Substitutions in a minibinder against a Staphylococcus EIIA protein

The target is the ascorbate-specific PTS system EIIA component from Staphylococcus.

Target sequence: MSLDILSTTRIIVKEQVNDWTEAITIASQPLLQEQIIEQGYVQAMIDSVNELGPYIVIAPEIAIAHARPNNDVHQVGLSLLKLNQHVAFCDEDHYASLIFVLSAIDNHSHLSVLQNLATVLGDNQTVQQLLTATNAQDIKNILKEHD

Starting binder sequence: EEEEEEEEEKEEMNEILKAFLPLILIFLIYLQFGGPISEKEFLKVYSKLVKLKKAFKKKMKKNNNKDFKKIHYFMSKNLKILVKVYKKQKKKQ

Backbone model:
């Protein structure tokens, strides 16, 4: 049950977004609503991409937005925005339909969540299933079967 | 025969990705969050990641598939970012 932290209320499915900053903002909404993070952490993730480029796009279709812990992150959290039409991150070579937001309070408390997430994302069949999913419950079921 | 060999090649490349992606992702984020690491430990993990990328490239050359070229590009890009993050962390120490 390694990705139980990613509940259906933390999964958003949308057709598309206007740009990558909107993608990060929308993906963050469940964690904002639960007060796991505040706007300063969302801005820190955006600033990190502006500073370092689209490094959060780790593979075709997959981005993991994250930033160094600051005063606006209060818990380890994980959320997902799934898009039916991918969004570009700064250029056409970096794009994602699966945009995860990962929050952490220090350099180690999120490691189990990240390890489990990385294992799931390393399975191409699972990634393909996620890319074709149409709702939050389907995504949760796909992730649960992989566990 | 030829179709069966292509499918087996894809499966082997997927196994390389299953080793590469979790390792580089966990390591990269650990470093970006300020996790401590010695140069010796960094080079050990880095060399393992390089070996996995080289193995992927070798099999990719046997399979003329554009998707595998994109994946190899991201493997190379992630390794460059890993070095950049490591060097930035060492500068602050």
């Amino acid at each position: 049950m390694s990705l139980d932290i990613l509940s259906t209320t933390r999964i958003i499915v949308k057709e598309q977004v206007n740009d990558w900053t909107e993608a990060i903002t929308i993906a963050s909404q469940p964690l904002l609503q639960e007060q796991i993070i505040e706007q300063g952490y969302v801005q820190a993730m955006i600033d990190s991409v502006n500073e370092l480029g689209p490094y959060i796009v780790i593979a075709p279709e997959i981005a993991i937005a994250h930033a160094r812990p600051n005063n606006d992150v209060h818990q380890v959290g994980l959320s997902l925005l799934k898009l039916n039409q991918h969004v570009a991150f700064c250029d056409e070579d970096h794009y994602a339909s699966l945009i995860f937001v990962l929050s952490a309070i220090d350099n180690h408390s999120h490691l189990s969540v990240l390890q489990n997430l990385a294992t799931v994302l390393g399975d191409n069949q699972t990634v393909q299933q996620l890319l074709t999913a149409t709702n939050a419950q389907d995504i949760k079921n796909i992730l649960k079967e992989h566990d | 025969e030829e179709e069966e060999e292509e499918e087996e090649e894809k499966e082997e490349m997927n196994e390389i990705l299953k080793a590469f992606l979790p390792l580089i992702l966990i390591f990269l984020i650990y470093l970006q969050f300020g996790g401590p690491i010695s140069e010796k430990e960094f080079l050990k993990v880095y060399s393992k990641l390089v070996k996995l990328k080289k193995a992927f490239k070798k099999k990719m050359k046997k399979n003329n598939n554009k998707d595998f070229k994109k994946i190899h590009y991201f493997m190379s890009k992630n390794l460059k970012i890993l070095v950049k993050v490591y060097k930035k962390q060492k500068k602050k120490q």

All structures and binding effects here, however plausible, are computed predictions rather than measurements.

1. In the starting binder, I26 touches target L114 and Q115, and I81 touches target Y55. What follows from I to L at position 26 and I to K at position 81? Result: Predicted binding is weaker, so the starting sequence remains the working design. The mutant cannot be placed reliably on the target, leaving the cause unclear.

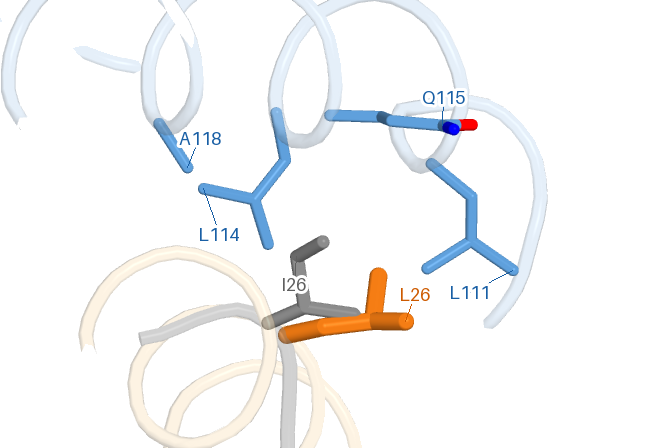
I to L at position 26 near target L114 and Q115, with the old side chain gray, the new orange and target residues blue. Dashes in these pictures mark polar contacts in a single prediction; a bond that most other predictions lack is treated as absent in the text.

2. Binder L17 grazes target G122, while binder Q32 touches target Y55 and hydrogen-bonds to H66 and, through backbone, R68. How do L to N at position 17 and Q to T at position 32 fare? Result: Predicted affinity increases greatly, and both enter the working design. N17 hydrogen-bonds to the target G122 backbone, T32 rests against target L52 and Y55, and binder N14 gains a hydrogen bond to target D123. Better polar pairing may contribute, though neither substitution is tested alone.

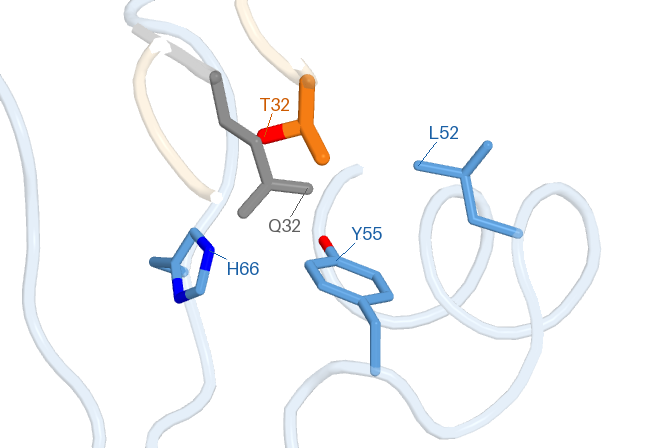
Q to T at position 32, with target L52, Y55 and H66.

3. Binder L21 touches target I58, K70 touches target P60, and F74 covers target V57, A59, P60 and H94. What happens with L to W at position 21, K to Y at position 70 and F to H at position 74? Result: The mutant is predicted to bind far worse and is dropped. No dependable bound structure emerges, so crowding or lost hydrophobic contact is only a guess.

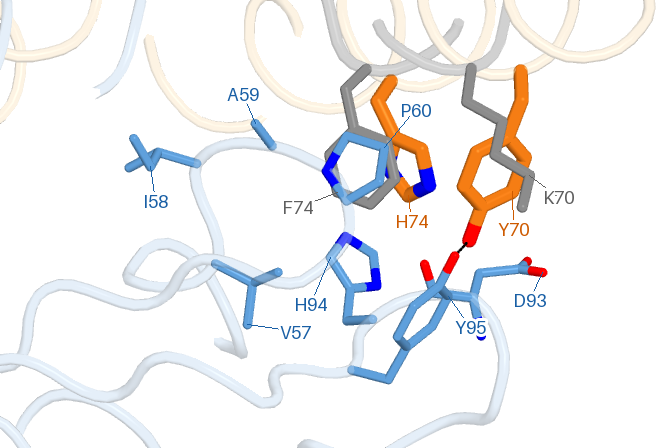
F to H at position 74 and K to Y at position 70, near target P60 and H94.

4. Binder L21 and K70 meet target I58 and P60 respectively, and binder I29 meets target H66 and L114. What comes of L to E at position 21, I to N at position 29 and K to R at position 70? Result: Predicted binding is much weaker, and none is kept. The binder's placement is uncertain, but burying polar groups against hydrophobic target residues is plausibly costly.

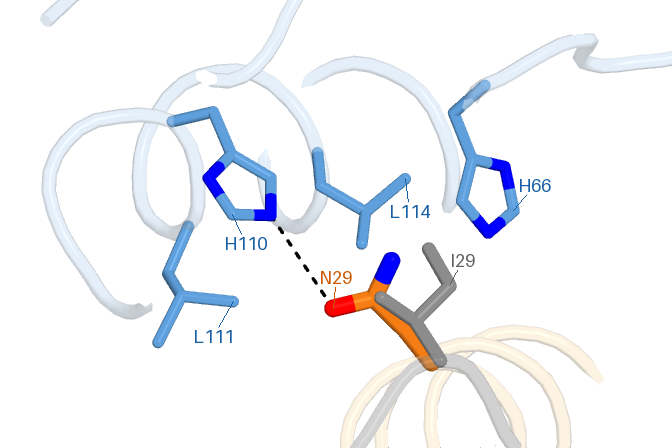
I to N at position 29, with target H66 and L114.

5. Binder Y73 hydrogen-bonds to target D93, and binder F74 covers target V57, A59, P60 and H94. What do Y to W at position 73 and F to Y at position 74 do? Result: Predicted binding is essentially unchanged, and the working design stands. W73 lies against target D93 and H94, and Y74 hydrogen-bonds to the D93 backbone. Binder N14 loses its bonds to target D123 and N124, possibly offsetting any gain.

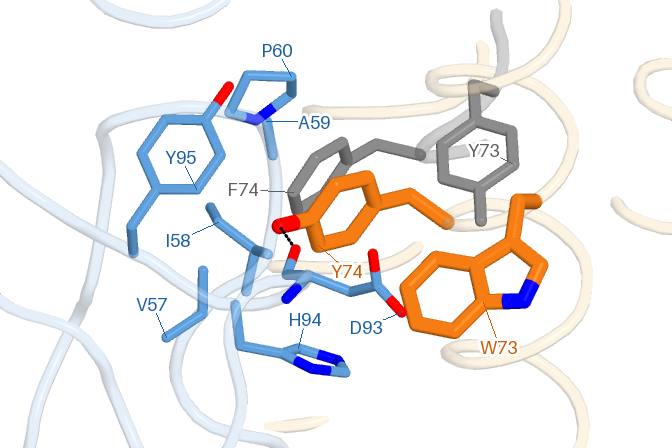
Y to W at position 73 and F to Y at position 74, near target D93 and H94.

6. Binder N17 and Y73 hydrogen-bond to target G122 and D93 respectively, and binder K77 forms a salt bridge with D93. What follows from N to I at position 17, Y to N at position 73 and K to N at position 77? Result: The mutant underperforms in silico and is discarded. I17 and N73 make no lasting contact, and N77 only brushes target H94. The lost polar bonds probably explain the decline.

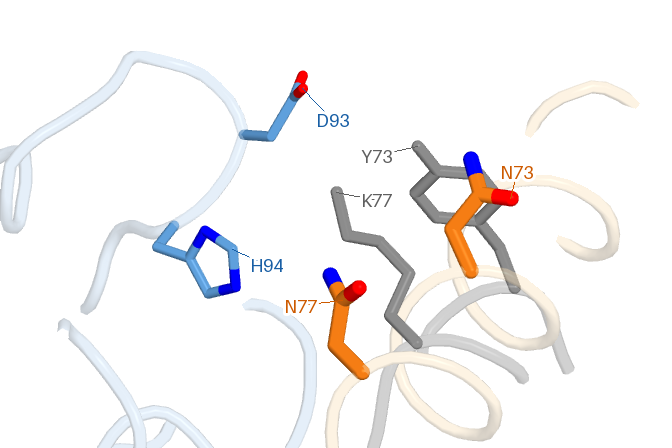
Y to N at position 73 and K to N at position 77, with target D93 and H94.

7. Binder K70 touches target P60, F74 covers the surrounding patch, and K92 forms a salt bridge with target E51. How do K to N at position 70, F to V at position 74 and K to Q at position 92 fare? Result: Predicted affinity decreases, and none is retained. N70 and Q92 make only glancing contacts, while V74 reaches just target A59 and P60. Both reduced coverage and the missing salt bridge may matter.

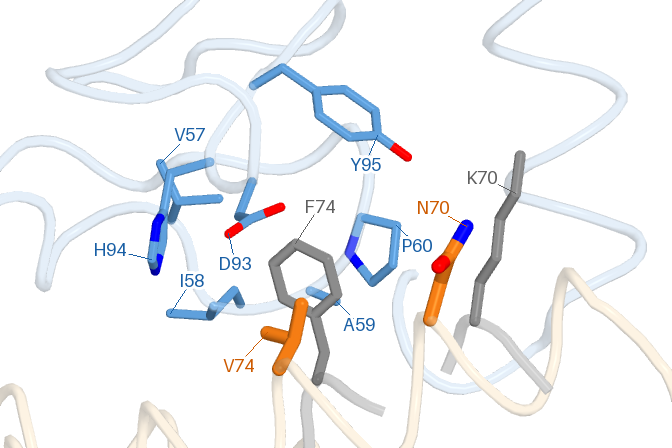
F to V at position 74 and K to N at position 70, near target A59, P60 and Y95.

8. Binder I29 sits against target H66 and L114. What does I to F at position 29 do? Result: Predicted binding is stronger, and F29 joins the working design. It keeps both contacts and adds target H110, which binder F33 now also touches. The larger aromatic side chain probably fills this histidine- and leucine-lined site more fully.

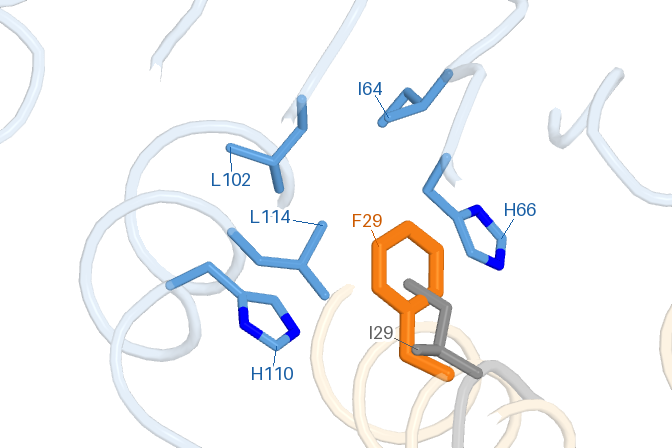
I to F at position 29, with target H66, H110 and L114.

9. Binder D67 hydrogen-bonds to target N124. What is the effect of D to I at position 67? Result: Predicted affinity stays about level, so D67 remains. I67 touches target P60 and N124, apparently trading a hydrogen bond for packing of similar value.

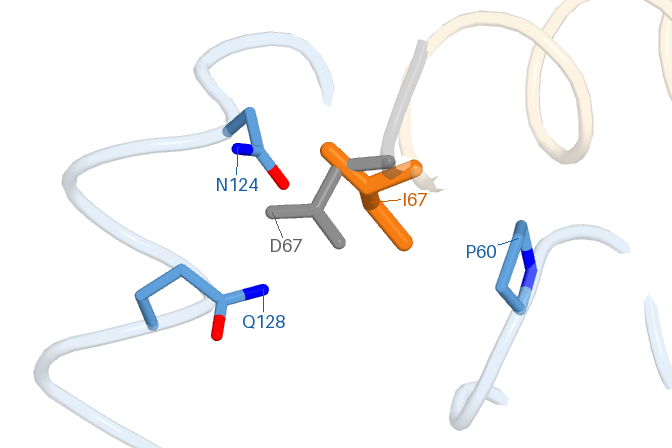
D to I at position 67, with target P60 and N124.

10. Binder F74 touches target V57, A59 and P60, while binder I81 and V85 touch target Y55 and L52 respectively. What comes of F to Y at position 74, I to N at position 81 and V to L at position 85? Result: The mutant outperforms the working design in silico, and all three carry forward. Y74 adds contact with target I58 and a hydrogen bond to the target D93 backbone, while N81 and L85 keep their predecessors' partners. The hydroxyl may help, but mutant 5 also carries Y74 without a net gain, so credit remains uncertain.

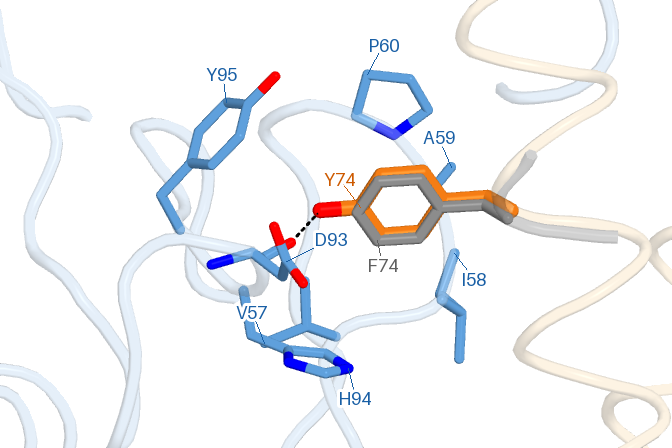
F to Y at position 74, with target I58, P60 and D93.

11. Binder Y74 spans target V57 through P60 and bonds to the target D93 backbone. What does Y to E at position 74 do? Result: Predicted binding is sharply reduced, so Y74 stays. E74 touches only target A59 and P60. Glutamate likely lacks the broad nonpolar face this patch favors, and target D93 may repel its charge.

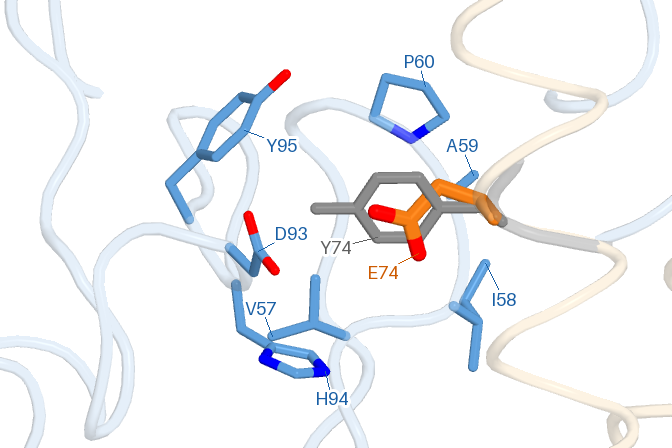
Y to E at position 74, with target A59, P60 and D93.

12. Binder K69 has no stable target contact, and binder K77 rests against target H94. How do K to R at position 69 and K to E at position 77 fare? Result: The mutant is predicted to bind worse and is set aside. R69 finds no partner, and E77 scarcely reaches H94. Placing an acid near target D93 is a plausible cause.

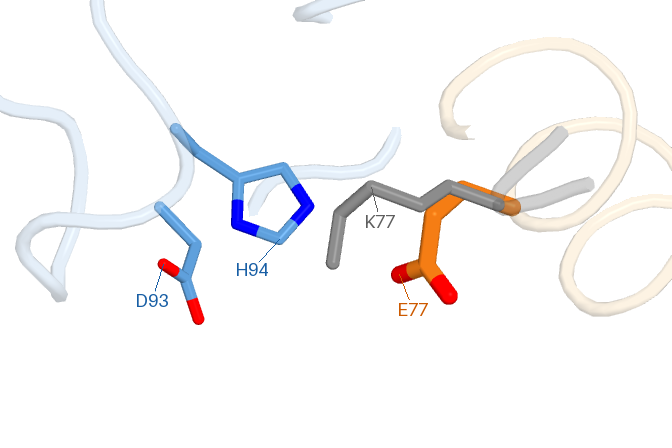
K to E at position 77, with target D93 and H94.

13. Binder G35, in a loop, makes no consistent target contact. What follows from G to E at position 35? Result: Predicted binding is about the same, and G35 stays. E35 hydrogen-bonds to target N107, perhaps gaining little over bonding to water.

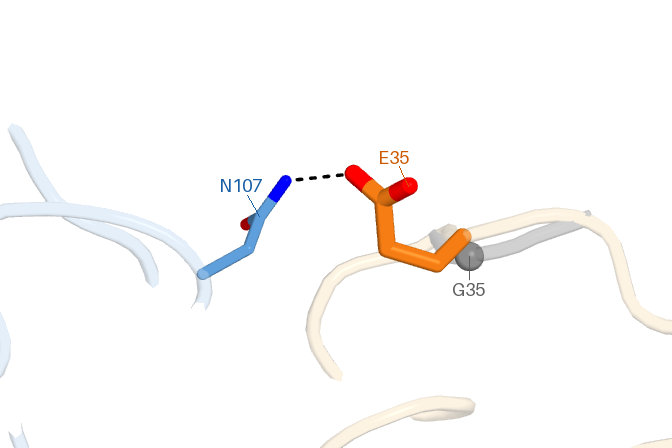
G to E at position 35, with target N107.

14. Binder E9 and I24 lack regular target contacts, while binder D67 bonds to target N124. What happens with E to I at position 9, I to F at position 24 and D to I at position 67? Result: Predicted affinity hardly moves, and none is adopted. I9 remains unengaged, F24 meets target I58, and I67 meets target P60. Binder L21 loses its contact with I58, so gains and losses may cancel.

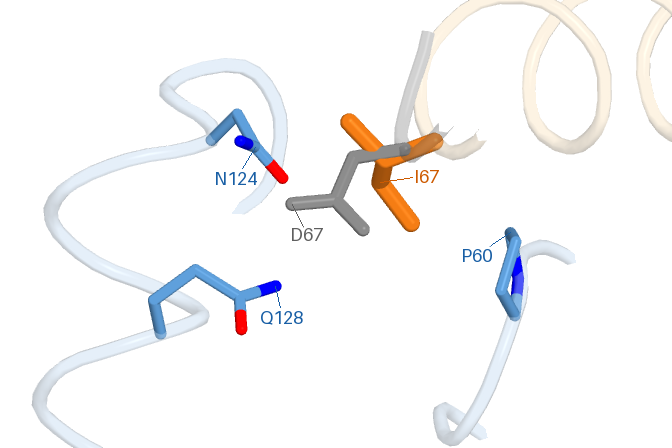
D to I at position 67, near target P60, N124 and Q128.

15. Binder L52, in the second helix, and K66, in the third, have no persistent target partners. What do L to Y at position 52 and K to D at position 66 do? Result: Predicted binding is effectively unchanged, and neither is kept. The likely reason is that the new residues also sit outside the interface.

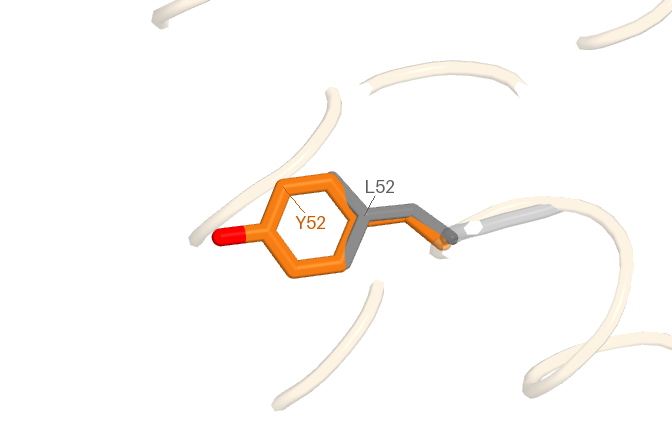
L to Y at binder position 52, with no target residue near enough to draw.

16. Binder F33 contacts target H66 through P69, A104 and H110. Binder Y74 spans target V57 through P60 and bonds to D93, and binder K77 touches target H94. What comes of F to H at position 33, Y to W at position 74 and K to T at position 77? Result: Predicted affinity decreases steeply, and the working design stands. H33 hydrogen-bonds to H66 but otherwise touches only A67 and R68, W74 keeps the packing without the D93 bond, and T77 just skims H94. Any of these losses could contribute.

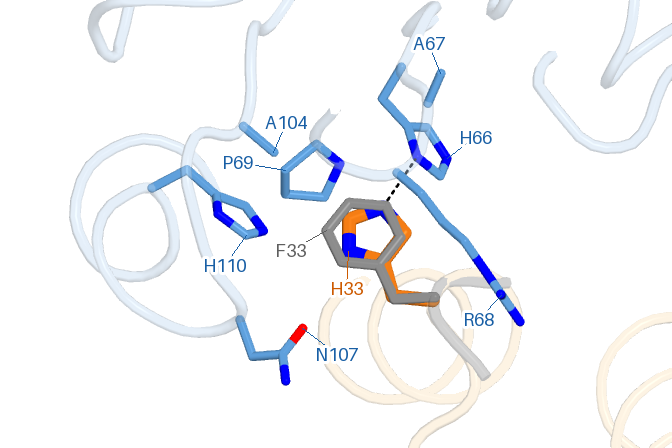
F to H at position 33, with target H66, A67, R68 and H110.

The best design overall is mutant 10, predicted to bind far better than the start. It carries N17, F29, T32, Y74, N81 and L85.

Final sequence: EEEEEEEEEKEEMNEINKAFLPLILIFLFYLTFGGPISEKEFLKVYSKLVKLKKAFKKKMKKNNNKDFKKIHYYMSKNLKNLVKLYKKQKKKQ

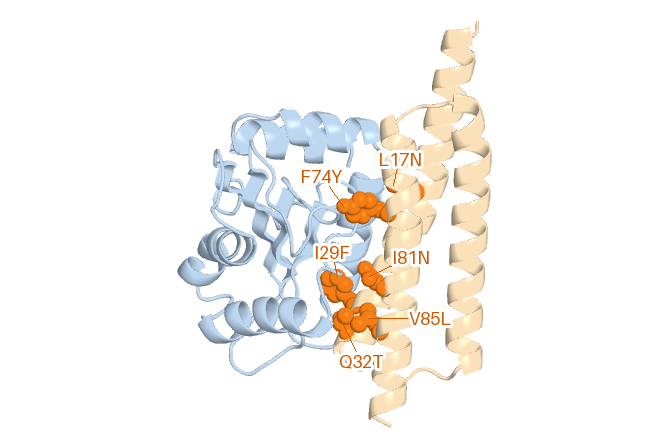
The final complex, with the target pale blue, the binder pale orange and side chains that differ from the start as orange spheres.

The predictions favor a hydrophobic, aromatic center on the binder's first and third helices. Phenylalanine at position 29, against target H66, H110 and L114, is the one gain traced to a single substitution. Position 74 favors tyrosine or phenylalanine over target V57 through P60. Binder F33 covers target H66 through P69, while binder L21 and L25 lie against target I58.

Around this center, the favored design has small polar residues: N14 and N17 bond to target G122 through Q125, N78 bonds to the target I58 backbone, and T32 and N81 meet target Y55. Binder L85 touches target L52, and lysines 77 and 88 sit near the target's acidic D93 and E51.

The predictions argue against glutamate at position 74. Less certainly, because the substitutions come in groups, they disfavor polar replacements at 21, 29 and 33, valine, histidine or tryptophan at 74, and loss of K77. The changes tried at binder positions 9, 24, 35, 52, 66 and 67 bring no clear predicted benefit.